User: The target is the siderophore-interacting protein C-terminal domain-containing protein from Herbaspirillum sp. CAH-3.

Target sequence: MSFMGPRGSLEVNRLQQPQLFGDETCLGLAAALVQAQPHAGAALIFEVDDIAQTSQVLQALGLRDAMVVRRLSGDVHLAQVSEAILRAALPDTDFILVGRAAAIQAIKRRLNGAGVSNRSIKAKAYWAAGKRGLD

Starting minibinder: MEEIAKRIFEYVKELASKGMRPDLLAEAGEAFAKIFLEDDDDDDDDFEVDEKALKAVAKAYEEVIKELRKRRQ

Here is the predicted structure of the unmutated complex.
Amino acid sequence: MSFMGPRGSLEVNRLQQPQLFGDETCLGLAAALVQAQPHAGAALIFEVDDIAQTSQVLQALGLRDAMVVRRLSGDVHLAQVSEAILRAALPDTDFILVGRAAAIQAIKRRLNGAGVSNRSIKAKAYWAAGKRGLD
Amino acid sequence: MEEIAKRIFEYVKELASKGMRPDLLAEAGEAFAKIFLEDDDDDDDDFEVDEKALKAVAKAYEEVIKELRKRRQ
Repeated sequence: MSFMGPRGSLEVNRLQQPQLFGDETCLGLAAALVQAQPHAGAALIFEVDDIAQTSQVLQALGLRDAMVVRRLSGDVHLAQVSEAILRAALPDTDFILVGRAAAIQAIKRRLNGAGVSNRSIKAKAYWAAGKRGLD
Repeated sequence: MEEIAKRIFEYVKELASKGMRPDLLAEAGEAFAKIFLEDDDDDDDDFEVDEKALKAVAKAYEEVIKELRKRRQ
């Protein structure tokens, strides 16, 4: 059964131009994605609460070229994120959207509006902001 | 609801402040990414929060923080 480990990563080799959008919950995933495809030149974009702190962790993970933007009230940062994603997109780009549900939905909606097929988008929500934040 | 994510945010702050090499974080993240990559069955379930995945990520961060604290702090 020792042959299963190396073969378990073969599916990732078909990603030619991956783009990852995520947040602080996804730093390990991002590192693993880049390591699995070091030749692909993955583009990474993160929405975070603290740019300097997150950038330090990213640098230590070897992900210093990642774009890091601050989460802003009303999600106003997502327009710029979506535009950056679209400017970097290629016909064979695979989009990986992970982290906060509302951000993923907004970005996916912008990608679909620009003609990106859902088959090129892999999305997984890890968390959602609470609506009952009375505390 | 979002408390697990906020805990991860605090772990990231601690990692940044300690200046630790994140080799342990990358190893933990590889375990989580391996689960994500091997679980390729959810093709377009999009906005349902995956609590199992988030808990696994939080546990990975927690293990890195425990190791960091044992060294000096």

All structures and binding changes here are predictions, not measurements.

Binder Phe9 touches target Glu24 and Trp127, Ala26 grazes target Leu61, and Phe32 meets target Leu29 and Tyr126. Quick check on Phe9Arg, Ala26Met and Phe32Ile: gain, loss, or wash?

Advisor: A predicted loss, so the starting design stays. No reliable pose emerges to explain it.

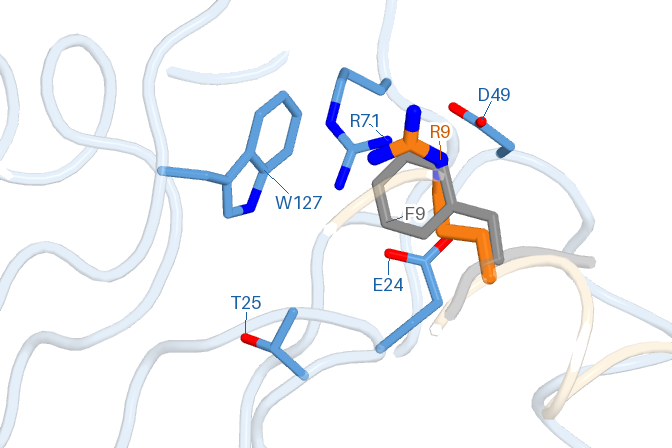
Phe9Arg, old side chain gray and new orange, with target Glu24, Asp49 and Trp127 in blue. Throughout, dashed lines are the polar contacts of just the one model drawn; the text counts only contacts that most of the models share.

User: Binder Glu2 contacts target Trp127, Ala129 and Gly130, Met20 grazes target Ala60, and Leu25 meets target Leu61. What do Glu2Ser, Met20Asn and Leu25Ala bring?

Advisor: Improvement, as predicted; this becomes the running best. The new side chains make little contact, but binder Met1 gains target Glu24 and Trp127, and Ala16 gains target Leu61. Smaller residues may let their neighbours settle closer.

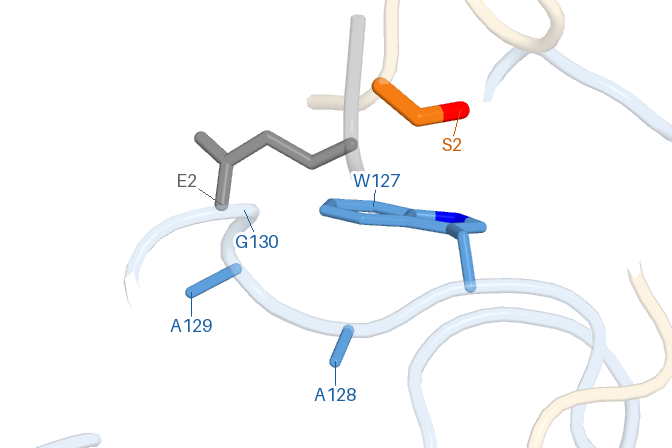
Glu2Ser beside target Trp127, Ala129 and Gly130.

User: Binder Phe47 touches target Gln105, Glu48 grazes target Ala125, and Leu54 meets target Tyr126. If the running best acquires Phe47Met, Glu48Asp and Leu54Met, where would binding move?

Advisor: Probably nowhere; predicted binding stays flat, and they are dropped. Met47 adds target Ile104, Ala123 and Ala125, and Met54 adds target Trp127, perhaps merely exchanging equivalent hydrophobic packing.

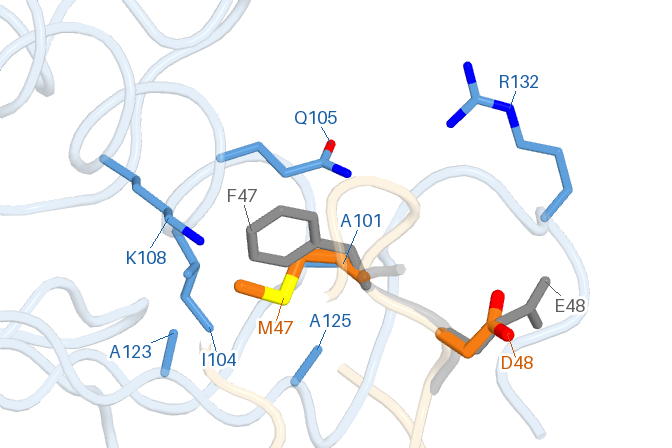
Phe47Met and Glu48Asp near target Ile104, Gln105 and Ala125.

User: Binder Lys13 hydrogen-bonds to target Gln53, Ala26 touches target Ala31 and Ala32, and Phe36 grazes target Lys124. Up, down, or flat after Lys13Arg, Ala26Tyr and Phe36Leu?

Advisor: Down, in the prediction. Tyr26 adds target Gln35, and Leu36 rests against target Val98, Lys124 and Tyr126. Arg13 lacks the hydrogen bond, which may contribute.

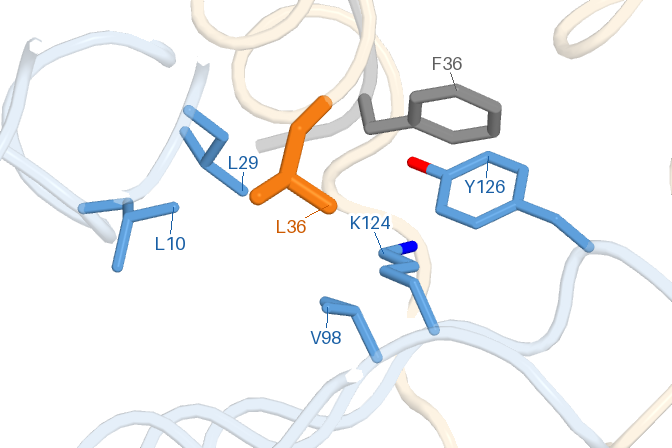
Phe36Leu with target Val98, Lys124 and Tyr126.

User: Binder Glu30 skims target Val12 and Ala32, and Phe47 touches target Gln105. Are Glu30Tyr and Phe47Val expected to increase affinity?

Advisor: No; no change is expected, and neither is kept. Tyr30 reaches target Phe3, while Val47 meets target Ala101, Ile104 and Gln105. Loop position 47 seems to accept various hydrophobic shapes.

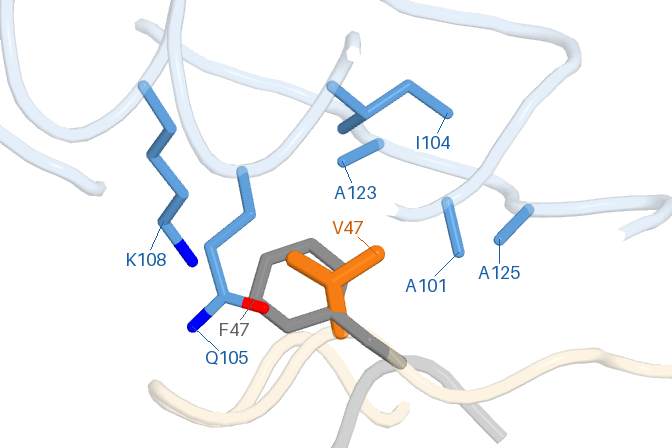
Phe47Val near target Ala101, Ile104 and Gln105.

User: Binder Met1 touches target Glu24 and Trp127, and Asp50 shares a backbone hydrogen bond with target Ala125. Met1Ile with Asp50Ile: gain, loss, or wash?

Advisor: A large predicted loss, with no dependable pose. Branched side chains might disturb either loop, but the cause is unresolved.

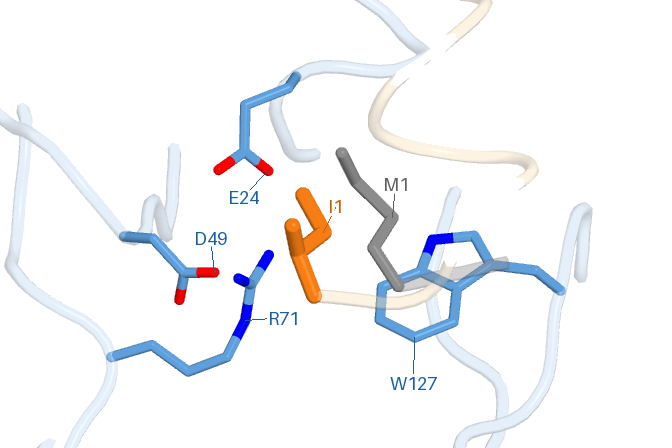
Met1Ile beside target Glu24 and Trp127.

User: Binder Phe9, in helix 1, touches target Glu24, Leu27, Gln53 and Thr54; Asp45 has no stable partner. Describe the consequence of Phe9Tyr and Asp45Phe.

Advisor: None, by prediction, so the running best stands. Tyr9 hydrogen-bonds to target Gln53 and Thr54, and Phe45 meets target Lys124. The new bonds may only repay the cost of displacing water.

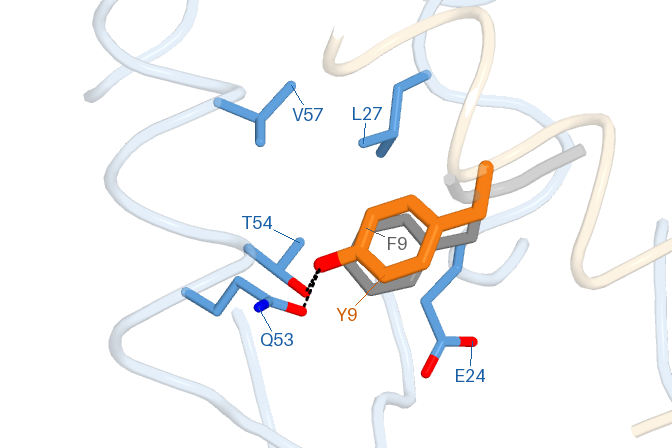
Phe9Tyr with target Leu27, Gln53 and Thr54.

User: Suppose that same binder ring grows through Phe9Trp alone. Which way would binding move?

Advisor: Most likely nowhere; the prediction is flat, and Phe9 stays. Trp9 trades target Leu27 for Val57, while binder Lys13 loses target Gln53 and Val57. Gains and losses plausibly cancel.

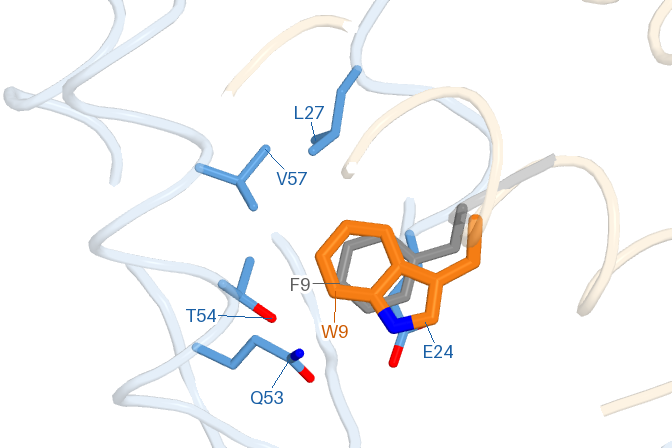
Phe9Trp with target Leu27, Gln53 and Val57.

User: Binder Val49 lies against target Tyr126 and Trp127. Up, down, or flat after Val49Pro?

Advisor: Flat, as modelled, so Val49 stays. Proline retains target Trp127, which may be enough for this loop.

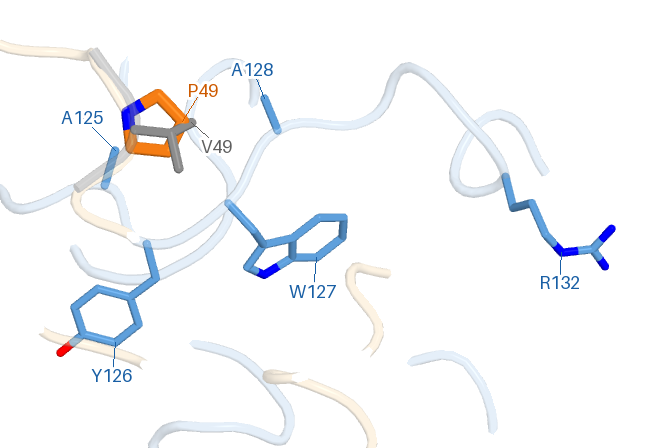
Val49Pro beside target Tyr126 and Trp127.

User: Binder Phe9 sits against target Leu27 and Thr54, and Phe36 grazes target Lys124. Are Phe9Gln and Phe36Leu expected to increase affinity?

Advisor: No; a large decrease is expected, with no trustworthy pose. Losing the ring at position 9 is a plausible cause, though it is not isolated.

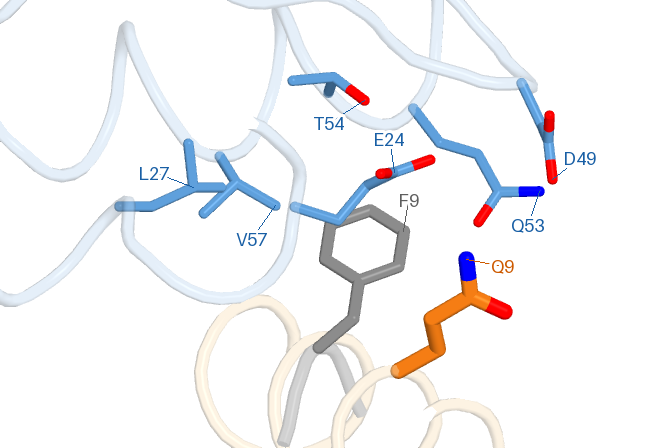
Phe9Gln, overlaid on the earlier design's pose, with target Glu24, Leu27 and Gln53.

User: Binder Phe32, in helix 2, touches target Cys26, Leu29 and Tyr126. Quick check on Phe32Gln: gain, loss, or wash?

Advisor: A large predicted gain, making this the running best. Gln32 still touches target Leu29 and hydrogen-bonds to target Tyr126 and the Thr25 backbone. Its amide probably satisfies polar groups that a phenyl ring cannot.

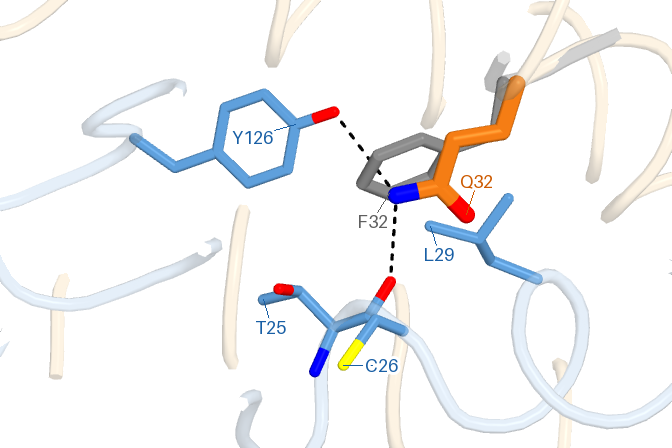
Phe32Gln among target Thr25, Cys26, Leu29 and Tyr126.

User: Binder Ala26 touches target Ala31, and Tyr61, in helix 3, hydrogen-bonds to the target's Gly28 backbone. A verdict on the effect of Ala26Asp and Tyr61His?

Advisor: Decline, predicted to be large. Asp26 hydrogen-bonds to target Gln35, but His61 holds no lasting contact, and binder Gln32 loses its bond to target Tyr126. Histidine may be too short, or the new charge costly to bury.

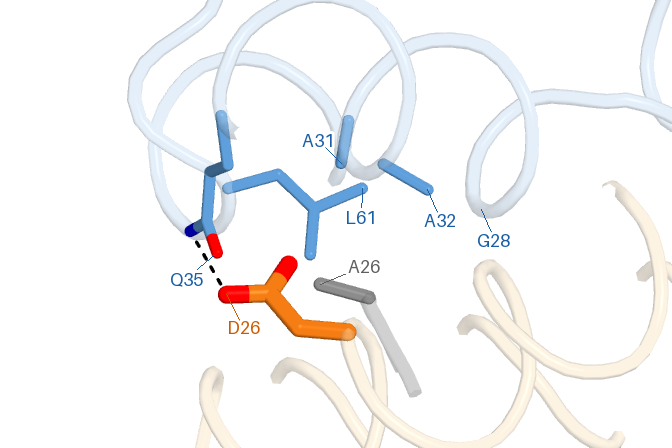
Ala26Asp near target Ala31, Ala32 and Gln35.

User: Binder Phe9 touches target Leu27, Gln53 and Thr54, Ala25 skims target Gly28 and Leu61, and Asp39 salt-bridges target Lys124. With Phe9Arg, Ala25Gln and Asp39Glu, where would binding move?

Advisor: Sharply downward, by prediction, and the pose shifts. Arg9 pairs with target Asp49 but approaches the target's positive Arg71, Gln25 meets target Leu61, and Glu39 loses the bridge. Repulsion and lost contacts probably both contribute.

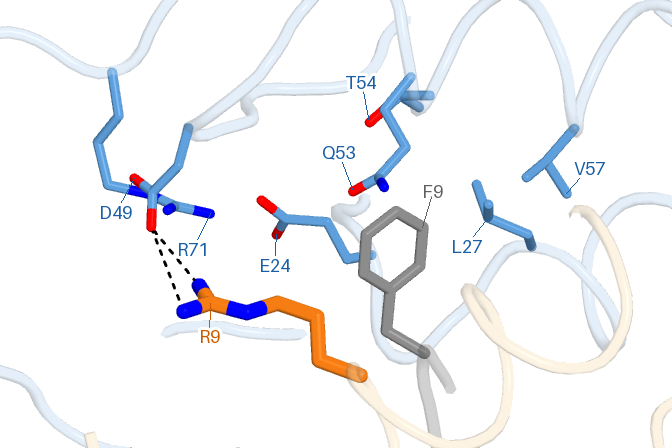
Phe9Arg with target Glu24, Asp49 and Arg71.

User: Binder Val49 now touches target Trp127 and Ala128. Up, down, or flat after Val49Pro in this setting?

Advisor: Flat again in the prediction, and it is not kept. Pro49 preserves both contacts, suggesting that either compact nonpolar residue fits.

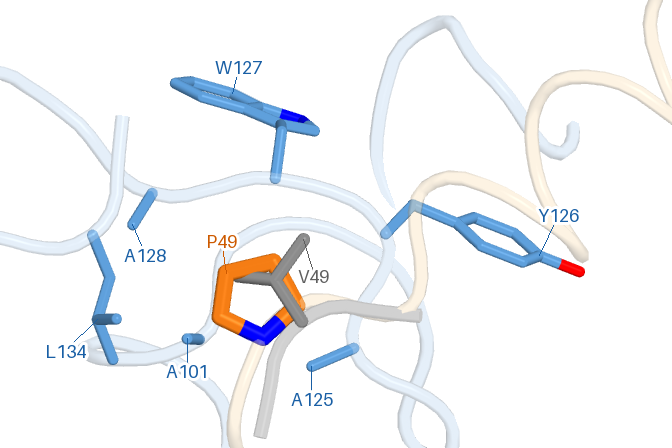
Val49Pro beside target Trp127 and Ala128.

User: In helix 2, binder Phe36 touches target Val98 and Lys124, and Leu37 touches target Phe3, Ser9, Leu10 and Glu11. Are Phe36Leu and Leu37Asn expected to increase affinity?

Advisor: Yes, an increase is expected, and both join the running best. Leu36 adds target Val12 and Leu29, and its backbone bonds to target Lys122. Asn37 hydrogen-bonds to target Asn13 and the target's Val12 backbone, so an amide may suit that loop. Neither earns sole credit, especially as Phe36Leu also appears in losing variants.

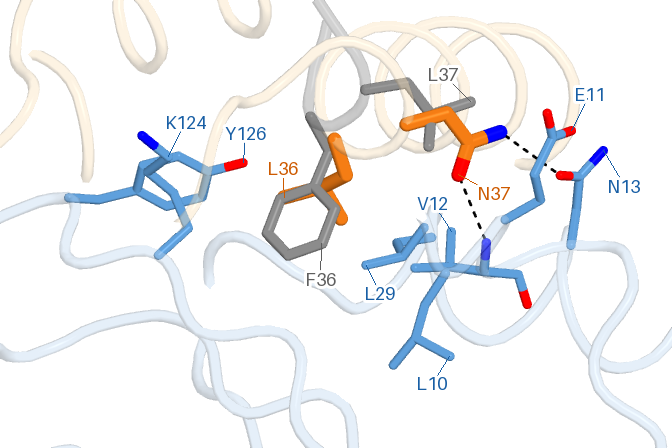
Phe36Leu and Leu37Asn with target Val12, Asn13, Leu29 and Lys124.

User: Binder Ala5 grazes target Thr25 and Trp127, and Pro22 touches target Leu61. Ala5Leu with Pro22Val: gain, loss, or wash?

Advisor: A large predicted loss. Leu5 presses against target Glu24, Thr25 and Trp127, and Val22 keeps target Leu61, but binder Leu36 loses target Val12 and Leu29. Added bulk or the missing proline may displace helix 2.

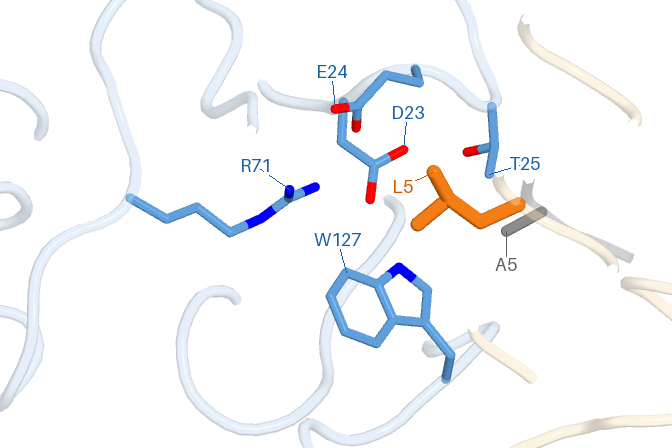
Ala5Leu near target Glu24, Thr25 and Trp127.

User: Binder Met1 touches target Glu24 and Trp127, Leu36 nestles among target Val12, Leu29 and Val98, and Asp40 lacks a stable partner. What follows from Met1Leu, Leu36Asn and Asp40Ser?

Advisor: Decline, computed to be large, with a shifted pose. Leu1 keeps only target Trp127. Asn36 hydrogen-bonds to target Tyr126 but leaves the hydrophobic cluster, which likely suits an amide poorly.

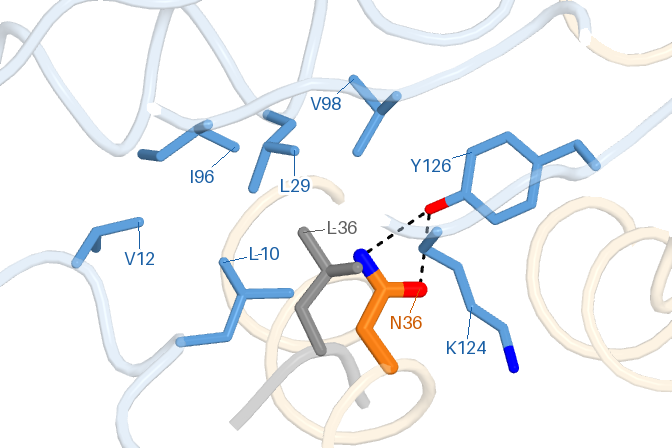
Leu36Asn with target Val12, Leu29, Val98 and Tyr126.

User: Which design comes out best, and what does this target want?

Advisor: The best carries Glu2Ser, Met20Asn, Leu25Ala, Phe32Gln, Phe36Leu and Leu37Asn, and is predicted to bind far better than the start.

Final sequence: MSEIAKRIFEYVKELASKGNRPDLAAEAGEAQAKILNEDDDDDDDDFEVDEKALKAVAKAYEEVIKELRKRRQ

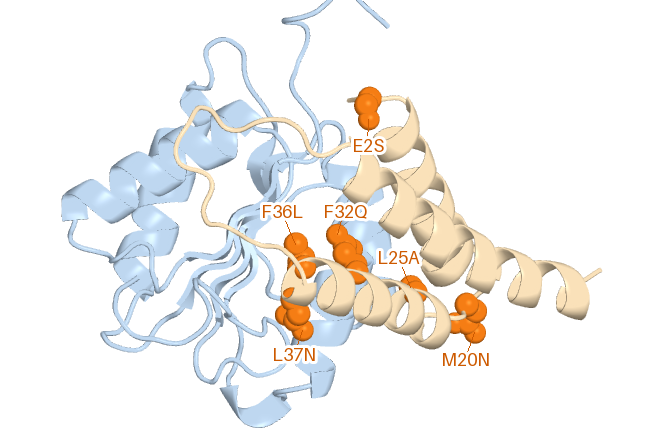
The final complex, target pale blue and binder pale orange, with substituted side chains as orange spheres.

The predictions favor amides where the target offers hydrogen-bonding partners: most clearly binder Gln32, facing target Thr25 and Tyr126, and also Asn37 when paired with a hydrophobic Leu36. They favor an aromatic ring at binder position 9 and accept several nonpolar residues at 47 and 49. Less certainly, since the evidence comes from combined substitutions, they favor small residues at 2, 5, 25 and 26, and keeping binder Met1, Lys13, Pro22, Asp39, Asp50 and Tyr61.

They disfavor variants with arginine or glutamine at 9, asparagine at 36, or extra bulk or charge at 26. Added contacts alone often leave predicted binding unchanged.